Reshaping a minibinder against shikimate kinase

The binder covers a patch of shikimate kinase where helices and neighboring loops present hydrophobic side chains among acidic and basic ones. The enzyme comes from a gammaproteobacterium, and the binder is an 80-residue minibinder with three helices.

Target sequence: MNIFLIGMMGSGKSSVGYSLSKHLSNTFYDLDKEVEKRFNLSIRDIFIEYGEDLFRNEENKLLKEIDLMSNLVVSTGGGIVLSEENCMILKKHKTYFLESNVEDMYERAMKRENDRPLLKGMDITQFKNLYEKRKNLYVDSATTTINVGKKSIEDLTIEIIENEKNII

Starting binder sequence: DHDDFFDDDDADDDRERRRFRRLLRRVERFLERHPDDLTPEQAELFFQFFQYGMNGGDLSSPEFRRLFREVLDIYAAWFL

Predicted starting complex, target first:
């Protein structure tokens, strides 16, 4: 059994995923970081050198590899649901959509403390439109939707753990 | 007999030229797929980027490096 976290950038997938993995004594797997490791390049440099299509192909390949594994908590990239094949794999696992207020997600993604926020090239209206295009894909790919609201990482982690105990 | 070494500056120029051409191709494909998704300001940046390529602009200039970075940020954000 694997647990996947899906949602837009800024939804808390990696933070919740890491916390969840510690509570479950499962391995934490950040899909975007694994793609970067395989290319020894940042995602932006992968897009330049190889294009977005190759990034999506490697994302799909990693997801297929993970599909054969167990006891992972996996944080995914925001665009993982753009592939129908990926969505079919996600539905086979315990997949949680972290749904959050668009403004809060944008603010979190823009406040990453490095020199270059992940969404520097996108304003909030563009981000909202991108989310609206993806929202139904997240809903349809997930087994459970978690409303992030103002909950802490720990509260979200406990909510997921309790849900796992109650699922048949 | 002493002509066997490439200058490191020449190798860097070749790399920047390849990166520029690759990003041009990515941007062109992006515009084909997402013609209505840019703000007027972002579209102007993309147009300036294409013009820079057509005019043989200086790839080492601070102006070009800023333009390259801004275009890359816009392009990449759509795929994260």
């Amino acid at each position: 059994m694997n647990i996947f976290l899906i949602g837009m950038m800024g939804s808390g997938k990696s933070s919740v995923g890491y916390s969840l993995s510690k509570h479950l004594s499962n391995t934490f797997y950040d899909l975007d970081k694994e793609v970067e490791k395989r290319f020894n390049l940042s995602i932006r440099d992968i897009f330049i050198e190889y294009g977005e299509d190759l990034f999506r192909n490697e994302e799909n390949k990693l997801l297929k590899e993970i599909d054969l594994m167990s006891n992972l908590v996996v944080s995914t990239g925001g665009g993982i649901v753009l592939s129908e094949e990926n969505c079919m794999i996600l539905k086979k696992h315990k997949t949680y959509f972290l749904e959050s207020n668009v403004e809060d997600m944008y603010e979190r993604a823009m406040k990453r403390e490095n020199d270059r926020p992940l969404l520097k090239g996108m304003d909030i209206t563009q981000f909202k439109n991108l989310y609206e295009k993806r929202k139904n894909l997240y809903v349809d790919s997930a087994t459970t939707t978690i409303n992030v609201g103002k909950k802490s990482i720990e509260d979200l982690t406990i909510e997921i753990i309790e849900n796992e105990k109650n699922i048949i | 007999d002493h002509d066997d070494f490439f200058d490191d500056d020449d190798a860097d120029d070749d790399r920047e030229r390849r990166r520029f051409r690759r990003l041009l191709r990515r941007v062109e494909r992006f515009l084909e797929r997402h013609p209505d998704d840019l703000t007027p300001e972002q579209a102007e940046l993309f147009f300036q980027f294409f013009q820079y390529g057509m005019n043989g602009g200086d790839l080492s200039s601070p102006e070009f490096r800023r333009l390259f970075r801004e275009v890359l940020d816009i392009y990449a954000a759509w795929f994260l």

Every structure and every change in binding described here is a computed prediction, and none is an experimental observation. Each design mutates the working design, the best so far, and is compared with it.

Problem: What happens when Asp73, in the binder's third helix, is mutated to Ala?

Solution: The design comes out far behind in the prediction and is dropped. Asp73 forms salt bridges with the target's Arg44 and Arg116 and rests against its Lys120. With Ala, the model cannot place the binder reliably. The small side chain offers neither charge nor much surface to this basic patch, and either loss could matter.

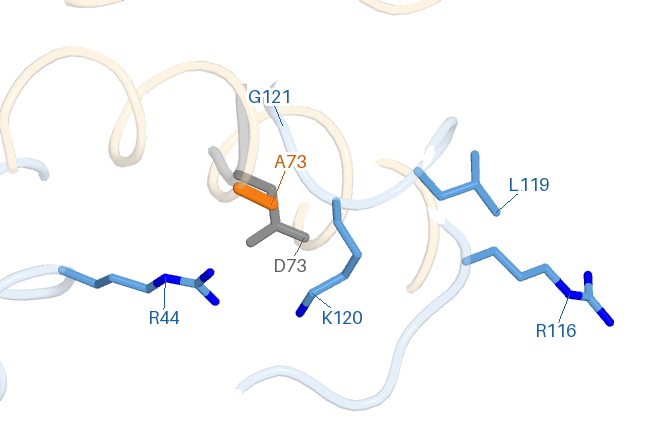
Asp73 to Ala near the target's Arg44, Arg116 and Lys120, with the old side chain gray, the new one orange and target residues blue. Only one of the repeated predictions is pictured each time, with dashes for its possible hydrogen bonds; a bond that most other predictions lack is treated as absent in the text.

Problem: How does the binder fare with Ile74 to Tyr, Tyr75 to Trp and Phe79 to Tyr, all in its third helix?

Solution: It falls behind in the prediction, so the starting design stays. Ile74 lies against the target's Gly121, which Tyr only grazes. Trp75 still meets the target's Phe47 but lacks the hydroxyl of Tyr and loses the hydrogen bond to Glu52. Tyr79 keeps the contacts of Phe. The binder's Arg69 and Asp73 also lose bonds to the target's Arg116, and no single mutation can be blamed.

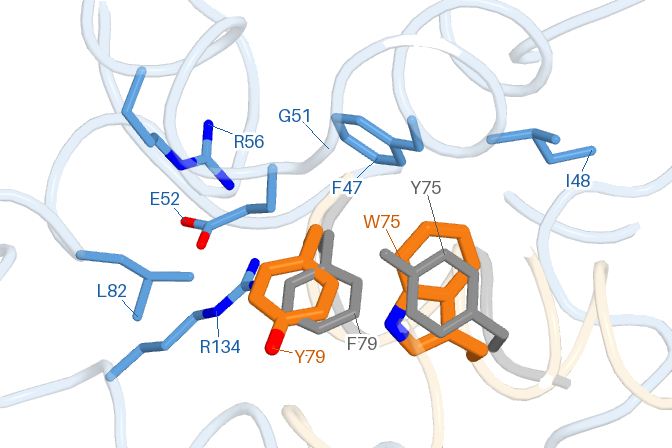
Phe79 to Tyr and Tyr75 to Trp, with the target's Phe47, Glu52 and Arg56.

Problem: What follows from Ala76 to Met, in the binder's third helix?

Solution: This design comes out ahead in the prediction and becomes the working design. Ala reaches only the target's Phe47, whereas Met also touches Ile43 and Arg44. The longer, flexible side chain probably fills hydrophobic space that Ala leaves empty. Meanwhile, the binder's Arg69 moves off the target's like-charged Arg116.

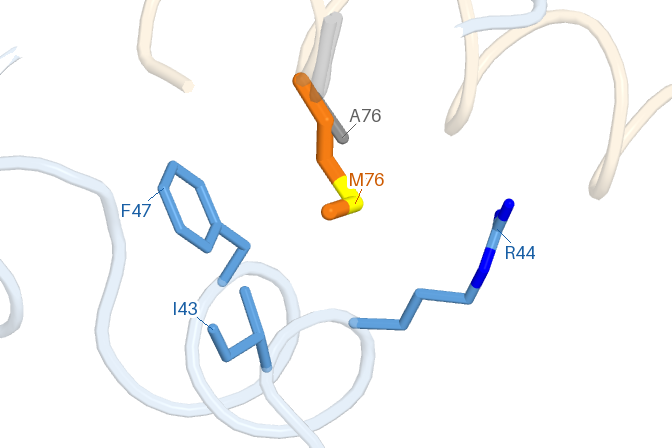
Ala76 to Met beside the target's Ile43, Arg44 and Phe47.

Problem: What is the effect of Arg26 to His and Glu28 to Arg in the binder's first helix, with Phe79 to Ile in its third?

Solution: The prediction puts the combination ahead, and all three mutations are carried forward. Arg26 hydrogen-bonds to the target backbone at Phe47, Ile48 and Glu49; the shorter His bonds at Ile48 and Gly51 and stays against Tyr50. Residue 28 has no lasting target contact in either form. Ile79 keeps the contacts of Phe and adds a backbone hydrogen bond to the target's Arg134, while the binder's Arg33 gains a salt bridge with the target's Asp53. The credit cannot be divided among the mutations.

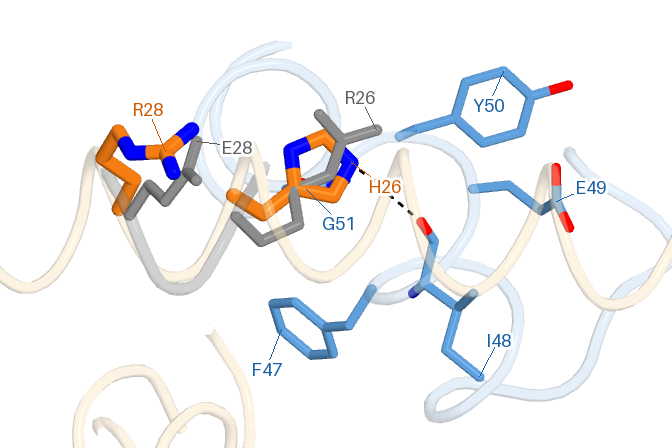
Arg26 to His and Glu28 to Arg, shown with the target's Phe47 through Gly51.

Problem: What does Gln42 to His do in the binder's second helix?

Solution: The design lands behind in the prediction and is set aside. Gln42 hydrogen-bonds to the target's Gln126 and to the backbone of its Gly121, while His merely brushes them. The binder's Asp37 also loses its backbone bond to that same Gln126. A rigid ring apparently cannot match the reach and geometry of the amide.

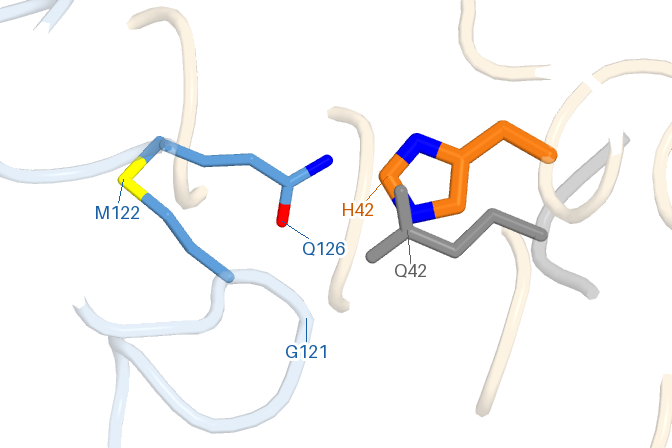
Gln42 to His near the target's Gly121, Met122 and Gln126.

Problem: How do Arg22 to Tyr and Arg33 to Met in the binder's first helix work out, together with Leu38 to Ile in the following loop?

Solution: They leave the design far behind in the prediction, and none is kept. Tyr22 gives up the salt bridge with the target's Glu49, and Met33 those with Glu52 and Asp53. Residue 38 hardly meets the target either way. The bridge from the binder's Arg19 to the target's Asp45 goes too. Removing positive charge opposite an acidic surface is a likely cause, though the mutations are not separated.

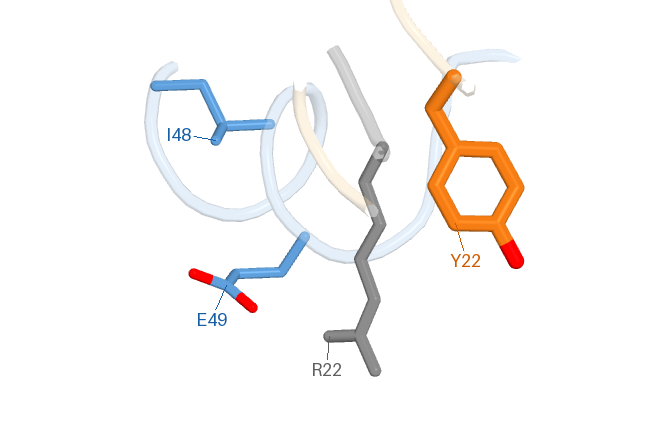
Arg22 to Tyr beside the target's Ile48 and Glu49.

Problem: What comes of Leu72 to Pro, within the binder's third helix?

Solution: In the prediction it finishes far behind, and Leu stays. Leu72 nestles against the target's Arg44 and Ile48, but Pro reaches only Ile48. Proline also lacks the backbone NH that a helix uses for hydrogen bonding, so it may distort this heavily engaged segment.

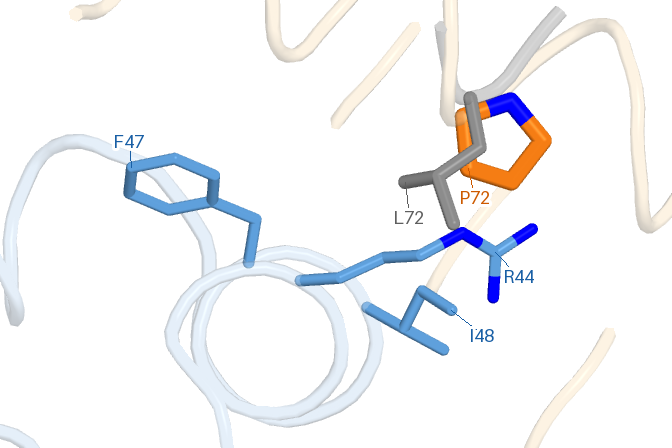
Leu72 to Pro with the target's Arg44, Phe47 and Ile48.

Problem: What about Leu23 to Ile, in the binder's first helix?

Solution: This one comes out behind in the prediction and is discarded. Ile makes fuller contact with the target's Ile48 than Leu does. However, the binder's Arg19 loses both its own contact with that residue and its salt bridge with the target's Asp45. Branching close to the backbone may shift the helix at the neighbors' expense.

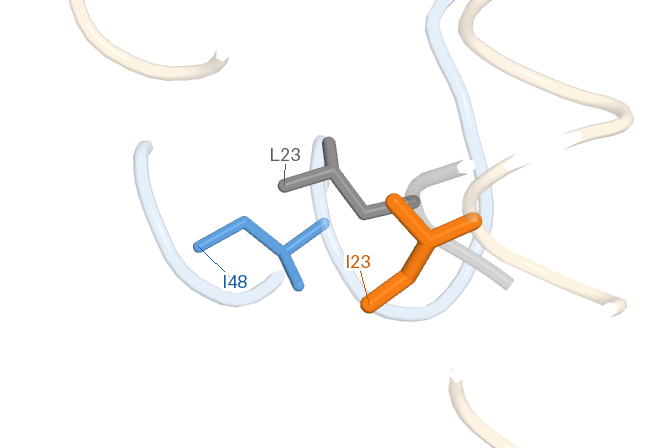
Leu23 to Ile next to the target's Ile48.

Problem: How does the binder respond to Ile79 to Ala, at the end of its third helix?

Solution: The design moves ahead in the prediction and takes over as the working design. Like Ile, Ala touches the target's Phe47 and Glu52 and bonds through its backbone to Arg56 and Arg134. The binder's Tyr75 gains contact with the target's Glu52, while a few contacts elsewhere lapse. These shifts do not clearly explain the gain, though Ala generally suits a helix better than Ile.

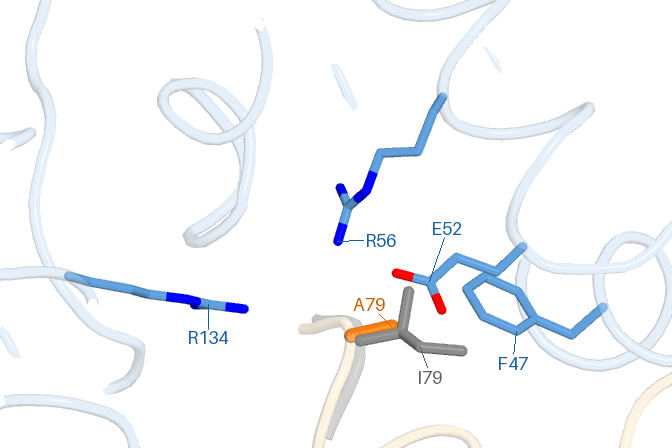
Ile79 to Ala among the target's Phe47, Glu52, Arg56 and Arg134.

Problem: What results from Trp78 to Met, also in the binder's third helix?

Solution: The prediction places it behind, so Trp remains. The broad indole spans the target's Met122, Gln126 and Leu130, whereas Met reaches only Met122. Backbone bonds from binder residues 78 to 80 to the target's Arg134 also disappear, suggesting that the ring helps position the end of the chain.

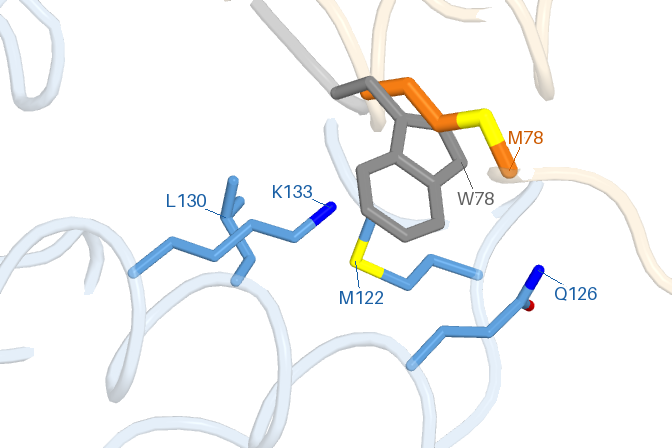
Trp78 to Met facing the target's Met122, Gln126 and Leu130.

Problem: Where does Arg69 to Ile, in the binder's third helix, leave the design?

Solution: It comes out about level in the prediction and is not adopted. Arg69 sits near the target's Lys120, another positive charge. Ile removes that pairing and leans on the target's Arg116 instead. The lack of a clear gain suggests that the repulsion costs little.

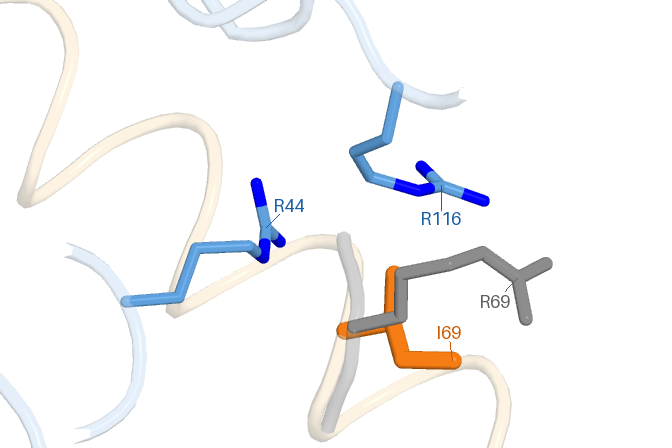
Arg69 to Ile near the target's Arg44 and Arg116.

Problem: What happens with the binder's Asp73 mutated to Tyr?

Solution: The two designs are roughly even in the prediction, and Asp is retained. Tyr loses the salt bridge with the target's Arg44 but still lies against Lys120. A negative charge is therefore dispensable in this model. The ring may supply surface that Ala cannot, although Ala is tested in the starting design, where Asp73 also pairs with the target's Arg116.

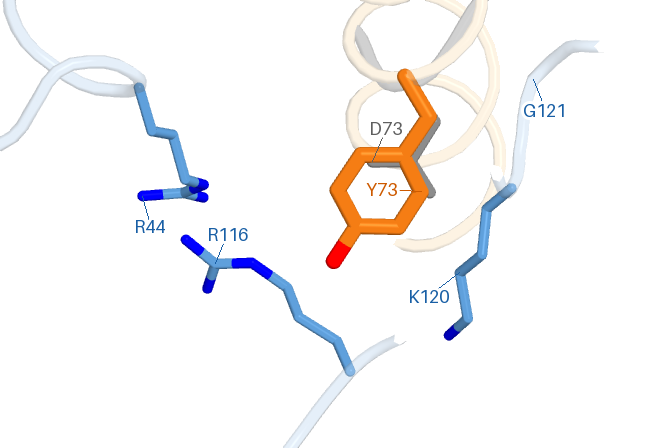
Asp73 to Tyr with the target's Arg44, Arg116 and Lys120.

Problem: How do Arg33 to Lys, Arg69 to Gln and Leu80 to His, the last at the binder's C-terminus, fare together?

Solution: The trio comes out behind in the prediction and is not kept. Lys33 preserves the salt bridge with the target's Asp53, and Gln69 hydrogen-bonds to its Arg44. His80 leaves the target's Met9 for Phe47, Phe55 and Leu118, and bonds to Asp32 and Arg56. But binder residues 78 to 80 lose their backbone bonds to the target's Arg134, which may outweigh these additions; the individual effects are unresolved.

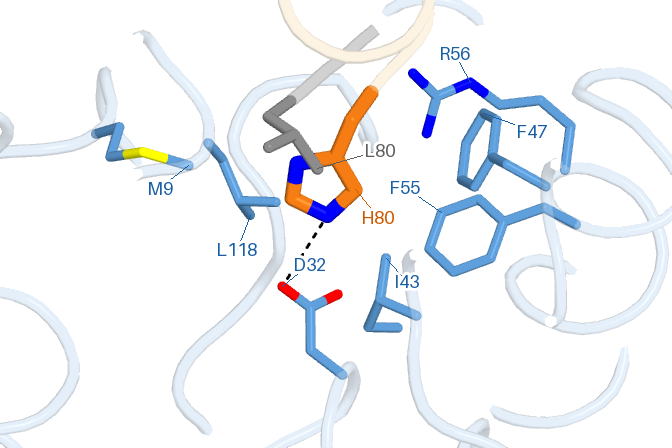
Leu80 to His amid the target's Met9, Asp32, Phe47, Phe55, Arg56 and Leu118.

Problem: What is the outcome of Arg33 to Glu, Met76 to Phe and Trp78 to Phe, across the binder's first and third helices?

Solution: Far behind is where the prediction puts this design, so the working design stands. Glu33 loses the salt bridge with the target's Asp53, whose charge it now shares. Phe76 touches the same residues as Met, while Phe78 falls short of the target's Leu130. The binder's Arg19 also parts from the target's Asp45. Charge reversal and the smaller ring at 78 are both plausible contributors.

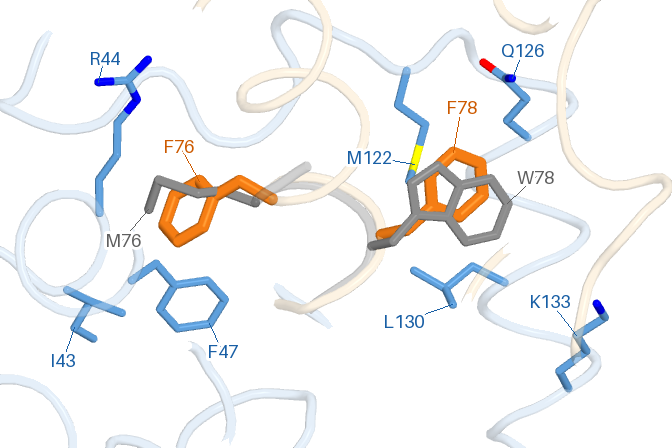
Trp78 to Phe and Met76 to Phe, with the target's Ile43, Phe47, Met122 and Leu130.

Problem: What does the binder's Leu80 to Tyr do as a single mutation?

Solution: It ends up behind in the prediction, and Leu is kept. Tyr retains contact with the target's Met9, spreads onto Ile43, Phe47, Phe55 and Leu118, and hydrogen-bonds to Asp32 and Arg56. Yet, as with His, the backbone bonds from binder residues 78 to 80 to the target's Arg134 vanish. Seating a ring here seems to pull the chain end away from a more valuable partner.

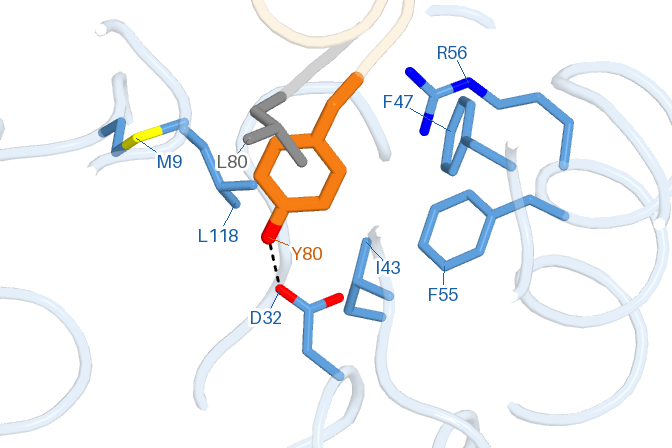
Leu80 to Tyr surrounded by the target's Met9, Asp32, Ile43, Phe47, Phe55 and Leu118.

The best design overall carries Arg26 to His, Glu28 to Arg, Ala76 to Met and Phe79 to Ala. It comes out far ahead of the start in the prediction, with a confidently modelled interface.

Final binder sequence: DHDDFFDDDDADDDRERRRFRRLLRHVRRFLERHPDDLTPEQAELFFQFFQYGMNGGDLSSPEFRRLFREVLDIYMAWAL

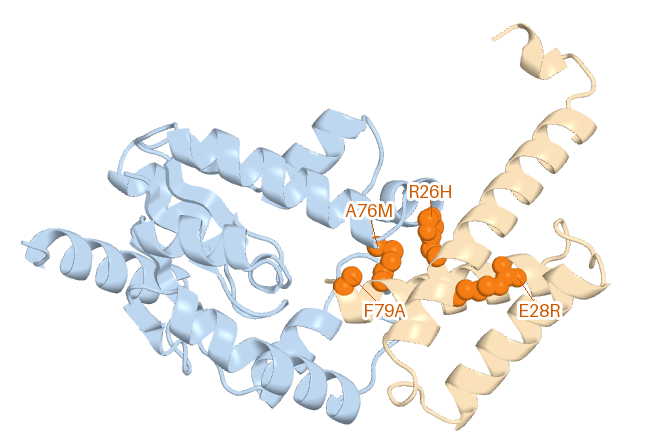
The whole final complex, with the target pale blue, the binder pale orange and the side chains that differ from the start as orange spheres.

Against this target, the predictions favor a third helix with Leu72 and Met76 covering the target's Ile43, Arg44, Phe47 and Ile48, and a broad Trp78 across its Met122, Gln126 and Leu130. A small Ala79 and an aliphatic Leu80 go with backbone bonds to the target's Arg134. Binder position 73 accepts Asp or Tyr, and position 69 Arg or Ile.

They also favor positive side chains at binder positions 19, 22 and 33, facing the target's Asp45, Glu49 and Asp53, although that evidence comes from indirect or combined changes. The amide of the binder's Gln42 suits the target's Gly121 and Gln126. In the binder, the predictions argue against Ile at 23, His at 42, Pro at 72, Ala at 73, smaller side chains at 78 and rings at 80, where added contacts come at the cost of existing hydrogen bonds.